# A nanobody against an ASCH domain-containing protein

The target is an ASCH domain-containing protein from Poribacteria bacterium.

Target sequence: MKYHIAILAPGWSELILDGSKTIESRFTKVRCAPFGKVHEGDIVYLKESGGLVKGMFTVAKVETFENLTDAQICDLFYKEYREQIFSDVSASMQRPPEKWLTAKHATLVHIADPIAFEKPFPYQQKGRSAWLVLDTPLHEGHNA

Starting nanobody, numbered sequentially rather than by an antibody scheme: EVQLVESGGGLVQAGGSLRLSCVASGIDVDTSGLAWYRQPPGNERDWVATIGPRRITYADSVKGRFTVSRDNAKNTLYLQMNSLEPEDTATYYCWDKLNTIWGQGTLVTVSS

Predicted complex (target, then binder):
Amino acid sequence: MKYHIAILAPGWSELILDGSKTIESRFTKVRCAPFGKVHEGDIVYLKESGGLVKGMFTVAKVETFENLTDAQICDLFYKEYREQIFSDVSASMQRPPEKWLTAKHATLVHIADPIAFEKPFPYQQKGRSAWLVLDTPLHEGHNA
Amino acid sequence: EVQLVESGGGLVQAGGSLRLSCVASGIDVDTSGLAWYRQPPGNERDWVATIGPRRITYADSVKGRFTVSRDNAKNTLYLQMNSLEPEDTATYYCWDKLNTIWGQGTLVTVSS
């Protein structure tokens, strides 16, 4: 079992924690975390950019894609996972995000048992990565 | 303090059934993020199931064969394992996500 931090734009963590967003996705041009680094049963912390660690979830399933084609990206958005990834925001989205259209790799992380922390806590990030792999749990030292 | 104690492991023939128990103390089983994990001999721990407040989520490898249930009066979590296969041979652990507490495990051996 590994621990991770998913860094999200403000607002997305609430959708995960209320259960309406059931997939966290990462689309990238290059191989980087979480691609090949996240597995079933791993724990993912939710941190908003410039904000606190607000909660966590269990990884239920991981789907990985490499050498993505435009057809595959369209299928992921229009046919398969739009609602699970974007929740209620999907109704205002007419096409895939621009970042998806330039990606070669994707990781879809299926969410189980999201838990909101009673006491969100800070994390001092030592880089600019949007996904961090950890050796140890963060919340053990906090009254979360 | 939180403690988890697994029991009910043993030797079983392929196709058989077994029920594991996890007795909790210091937490309530109906309000905690408990999970089942297993460690096959010589391998890392694998996820089996996670118990959320509204639903239980299963790994694809056990879905339809394994069922989690609770007995709140006994503060006990159960794992009912049916249609067991040799690949289900492992030490089974109960885990509390919020407190990061593992049980000591119970060994299940499935013979062919």

All structures and binding effects here are computed predictions, not laboratory observations.

## CDR2 and CDR3

What does P53R in CDR2 + K97L in CDR3 do to the starting design? The predicted effect is strongly negative. The binder's K97 forms a salt bridge with target D113, hydrogen-bonds to T58 and the D113 backbone, and lies against I43, M56 and I115. The mutant docks differently, with L97 beside target G11 and W12, and R53 beside D88 and A91. Losing the lysine's charge may release the original pose, but two residues change at once.

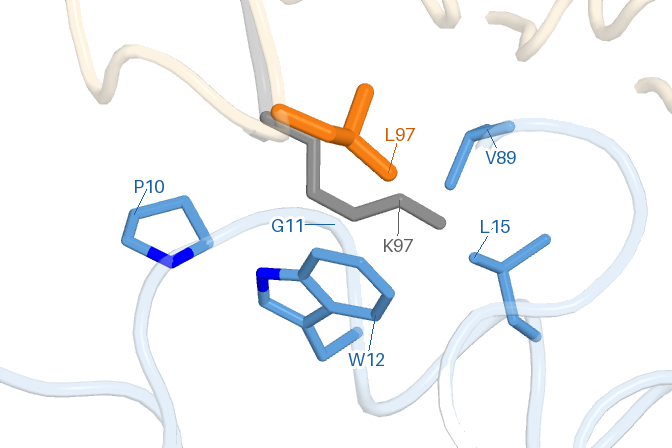
K97L near target G11, W12 and L15, with the old binder overlaid on the new pose; the old side chain is gray, the new one orange and target residues blue. Here and below, any dashes link polar atoms that lie close in one sampled model; some don't hold up in repeat predictions, and the text doesn't count them.

How does R55Y + T100N fare? It too has a large negative predicted effect. In CDR3, T100 rests on target P137, whereas N100 hydrogen-bonds to E140 instead. In CDR2, R55 only grazes target I111, and Y55 finds no lasting partner. Binder L98 gains target F117 while binder Y37 loses its packing against G41. The new hydrogen bond apparently cannot offset the other changes.

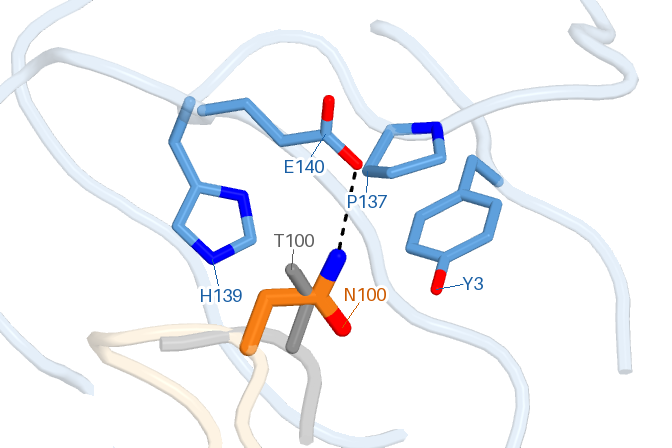
T100N beside target P137, H139 and E140.

And if the pair is P53N + T100A? Again the predicted effect is strongly negative. N53 skims target D113 just as proline does, while A100 touches E140 in place of P137. Alanine may be too small for this surface, though the contacts hardly explain so large a drop.

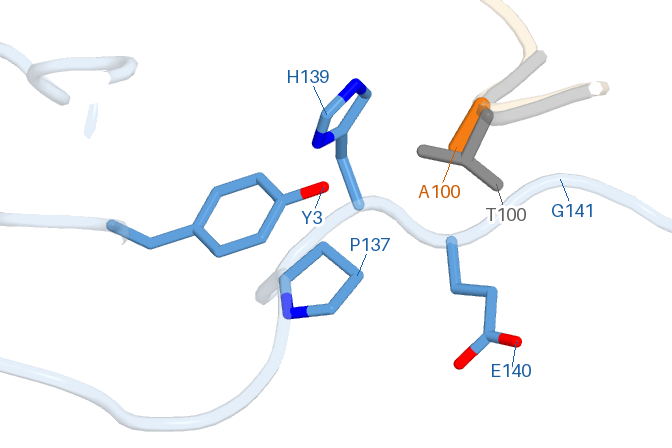
T100A with target P137, H139 and E140.

What about A59T + T100V? Here the predicted effect is positive, and this mutant becomes the working design. In CDR2, T59 supplies a hydroxyl that hydrogen-bonds to target E40, which alanine only brushes. V100 keeps threonine's branched shape with a methyl in place of the hydroxyl, and touches target H139 as well as P137. Binder P53 also settles against D113. Either mutation, or both, could account for the gain.

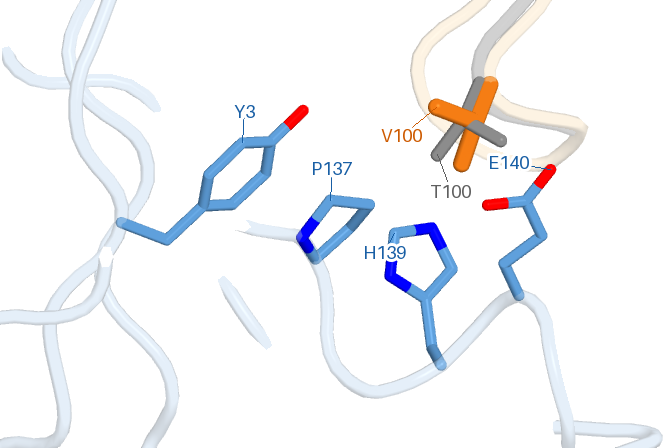
T100V next to target P137 and H139.

Does R54N + L98H change anything? The predicted effect is about neutral, so the working design stays. In CDR2, N54 gives up the arginine's faint contact with target D18 and G19. In CDR3, H98 retains target I115 but loses M56 and a backbone hydrogen bond to H139. The contacts do not show why these losses cost so little.

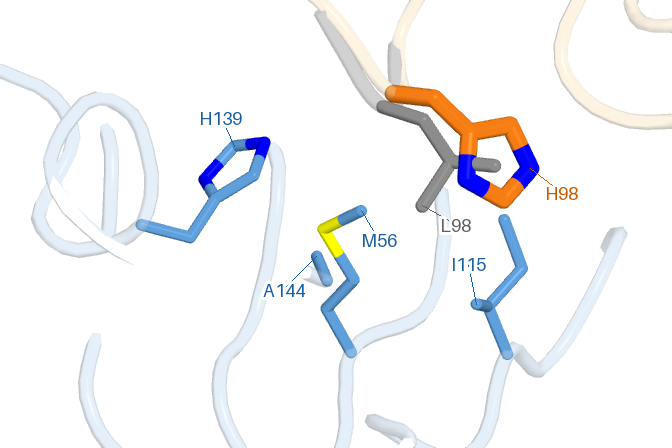
L98H among target M56, I115 and H139.

## CDR2 and the surface around target T58 and D113

What follows from G52D + P53G? The predicted effect is negative. G52 has only marginal contact with target D113, while D52 brings a second carboxylate close to it, which probably causes repulsion. G53 meanwhile loses proline's contact with D113 and may loosen the loop.

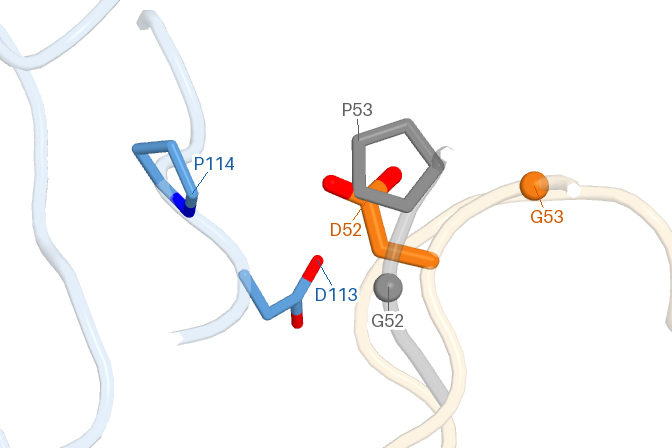
G52D + P53G near target D113 and P114.

How does the single mutation T50H do? Its predicted effect is strongly negative. The binder's T50 sits against target T58, on a strand, and D113, in a loop. With histidine there, no reliable binding arrangement emerges, suggesting that the ring is too bulky for the space.

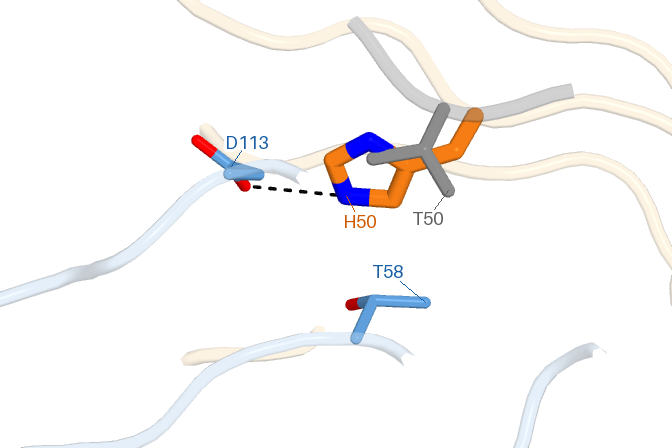
T50H with target T58 and D113.

What of two conservative mutations, I51L + T59S? Together they have a negative predicted effect. L51 stays at the fringe of target D113, like isoleucine, and S59 keeps the hydrogen bond to E40. The visible loss is binder P53's contact with D113. Removing two beta-branched side chains might shift CDR2 subtly.

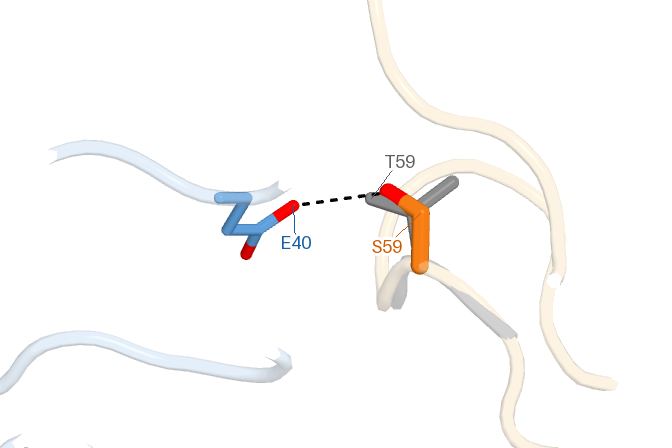
T59S beside target E40.

Where does P53K + K97Y lead? To a large negative predicted effect. The nanobody again docks differently, giving up K97's salt bridge and hydrogen bonds. Y97 lies against target G11, W12, L15 and V89 and bonds to the G11 backbone, while K53 leaves D113 for D88 and A91. These new contacts appear to be a poor substitute.

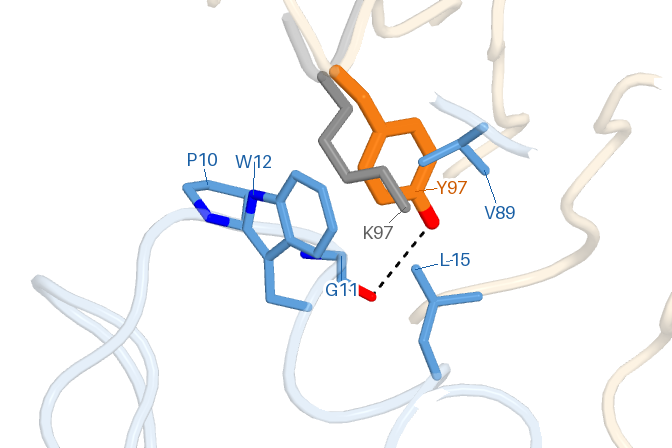
K97Y near target G11, W12, L15 and V89, with the old binder overlaid on the new pose.

How about leucine at position 50, T50L? The predicted effect is sharply negative. In place of threonine's fit against target T58 and D113, the complex has no dependable geometry. Leucine and histidine differ chemically but both exceed threonine in size, so crowding is a plausible shared cause.

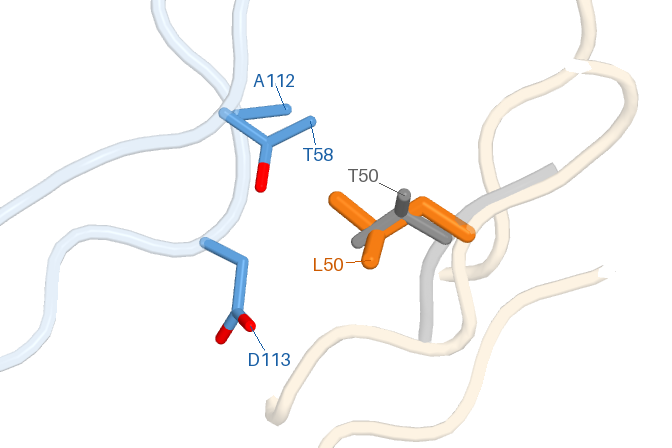
T50L alongside target T58, A112 and D113.

## The three CDRs and the target's C-terminal loops

What happens with G33T in CDR1 + I51T in CDR2? The predicted effect is negative, and large. G33 lies just within reach of target D113, whereas T33 presses on I115; position 51 remains peripheral. Binder K97 loses target I43, and P53 loses D113. The branched T33 may disturb its neighbors, although I51T could equally unsettle CDR2.

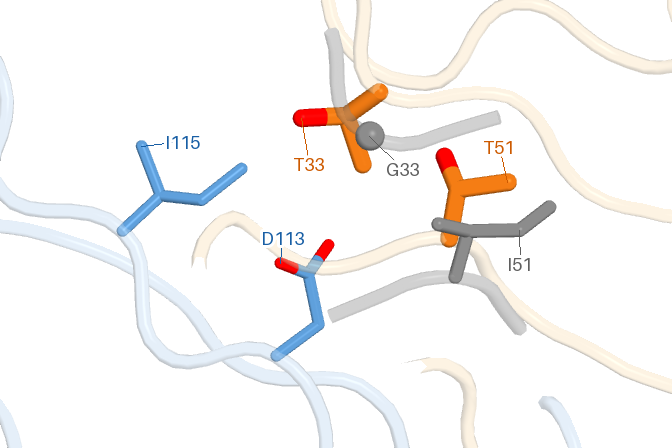
G33T + I51T near target D113 and I115.

What do two prolines in CDR3, K97P + V100P, bring? They bring a negative predicted effect. P97 keeps target I115 and the backbone bond to H139 but loses the lysine's other contacts. P100 only skims target Y3, P137 and H139, and binder L98 and P53 lose their links to H139 and D113, respectively. Binder T50, R54 and L98 pick up target A112, D18 and F117, which may soften the loss.

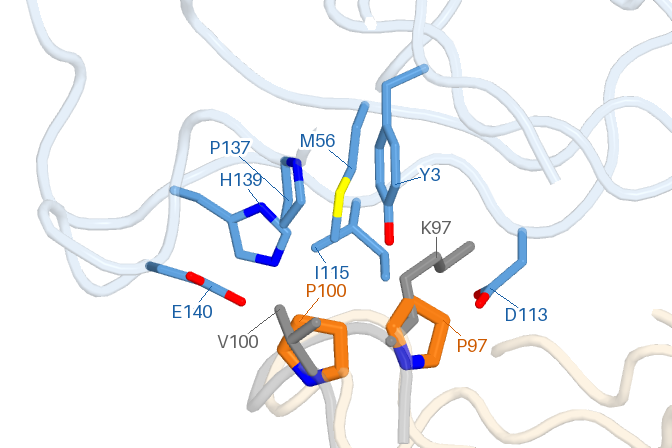
K97P + V100P with target D113, I115, P137 and H139.

And T50R + T57P, both in CDR2? This mutant's predicted effect is strongly negative. In the working design, T50 meets target T58 and D113, and T57 meets A112; the mutant cannot be placed with any certainty. Arginine could in principle pair with D113, but its bulk fits the crowding explanation. Proline may also distort the backbone.

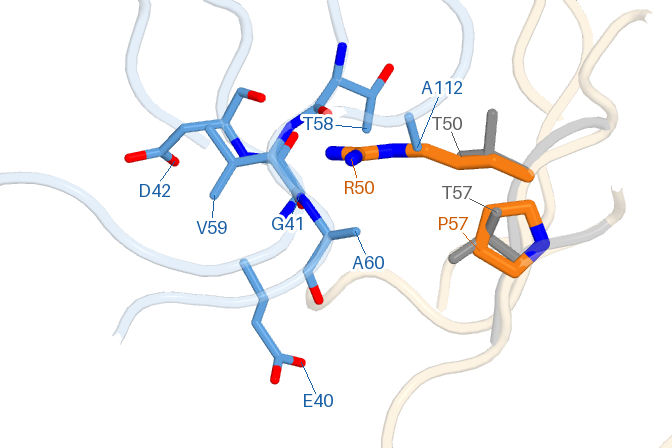
T50R + T57P overlaid on the earlier design's pose, near target T58, A60 and A112.

What does one extra carbon do in V100I? The predicted effect is positive, and the mutant takes over as the working design. Isoleucine preserves valine's contacts with target P137 and H139 and extends to E140. Since nothing else is mutated, the gain belongs to this position, probably because the longer branched side chain covers more surface.

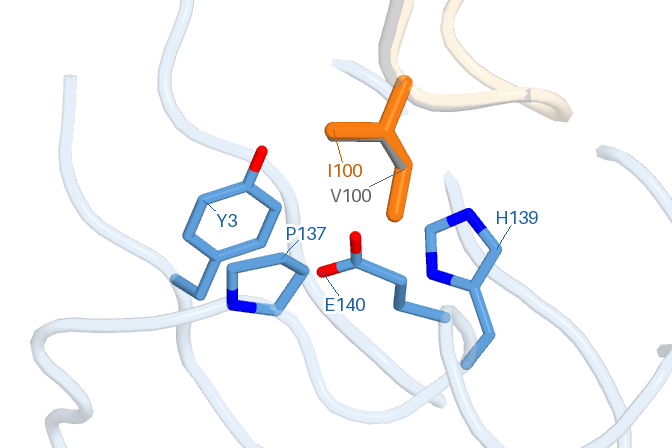
V100I against target P137, H139 and E140.

## CDR1, CDR2 and CDR3 around target D113

How does G33S + R55Q compare? With a positive predicted effect, it becomes the new working design. By this stage G33 hydrogen-bonds to target D113 through its backbone; S33 does so through its hydroxyl, while binder S32 loses its own bond to D113. Q55 lightly touches target I111 through P114, where arginine grazes only I111, and binder R54 gains a bond to the L17 backbone. Serine may fit where threonine is awkward, but the credit cannot be split between the two mutations.

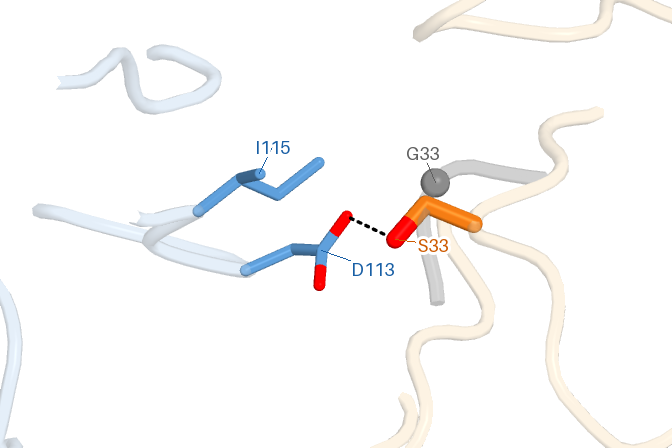
G33S beside target D113 and I115.

What comes of S33R + K97H? A strongly negative predicted effect. The mutations replace two partners of target D113, the serine hydroxyl and the lysine amine, and the mutant has no trustworthy placement. Histidine is shorter than lysine and mostly uncharged, and arginine may be too large for position 33.

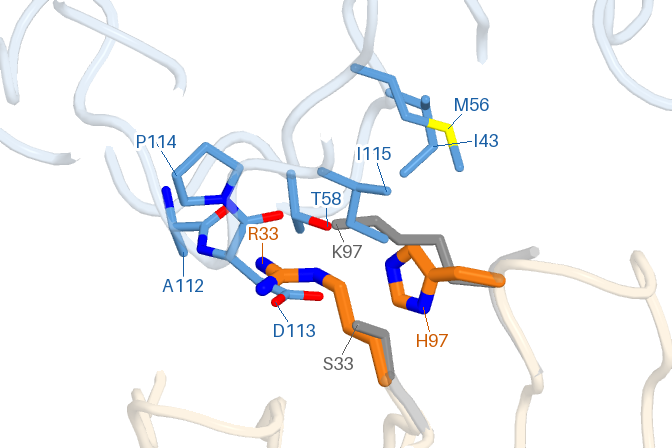
S33R + K97H overlaid on the earlier design's pose, near target T58, D113 and I115.

What does K97L do on its own? The predicted effect is strongly negative. L97 stays at the original site, retaining target I115 and the backbone bond to H139. It loses I43, M56, the salt bridge, and the hydrogen bonds to T58 and the D113 backbone. This isolates the lysine's importance, which likely comes from both its reach and its charged tip.

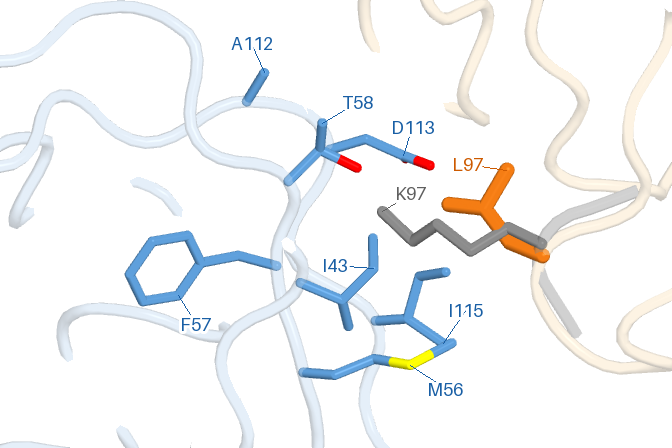
K97L among target I43, M56, T58, D113 and I115.

What about an aromatic ring there, K97F? Once more the predicted effect is large and negative. Phenylalanine is hydrophobic, like target I43, M56 and I115, but cannot replace lysine's bonds to T58 and D113, and no convincing complex emerges. Hydrophobic bulk alone seems insufficient here.

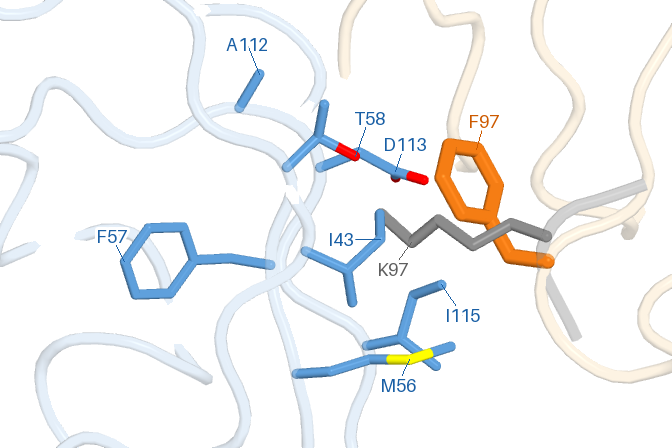
K97F with target I43, M56, T58, D113 and I115.

## The whole interface

The best design carries G33S + R55Q + A59T + T100I. Relative to the start, the predicted effect is strongly positive, and the interface is modelled with confidence.

Final sequence: EVQLVESGGGLVQAGGSLRLSCVASGIDVDTSSLAWYRQPPGNERDWVATIGPRQITYTDSVKGRFTVSRDNAKNTLYLQMNSLEPEDTATYYCWDKLNIIWGQGTLVTVSS

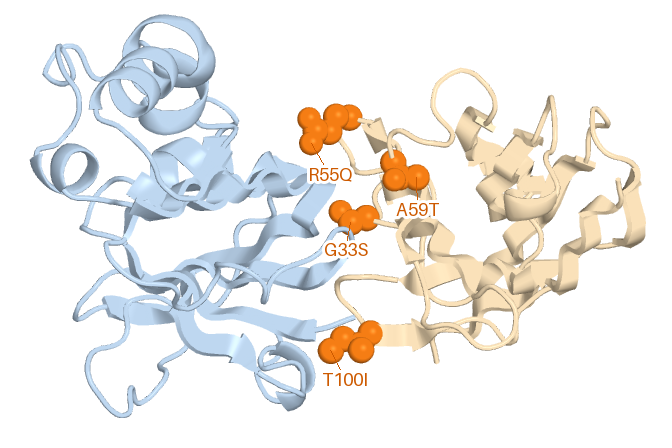
The final complex, with the target pale blue, the binder pale orange and side chains that differ from the start as orange spheres.

What does this target want from a binder? The predictions favor lysine at binder position 97, its chain lying along target I43, M56 and I115 and its amine meeting T58 and D113. They favor keeping the compact threonine at 50 and placing a branched hydrophobic residue at 100, where isoleucine does best against target P137, H139 and E140. Serine at 33 and threonine at 59 offer hydroxyls to target D113 and E40, though these, like Q55, succeed only as parts of paired mutations.

Binder Y37, W47, W95 and W102 provide aromatic contacts across target M1, E40, G41, I43, T58 and A60. They are never varied, so their importance is inferred from the structure alone.

The predictions argue against replacing K97 or enlarging position 50. More tentatively, they disfavor an acidic residue beside target D113, anything larger than serine at 33, and exchanging the proline at 53.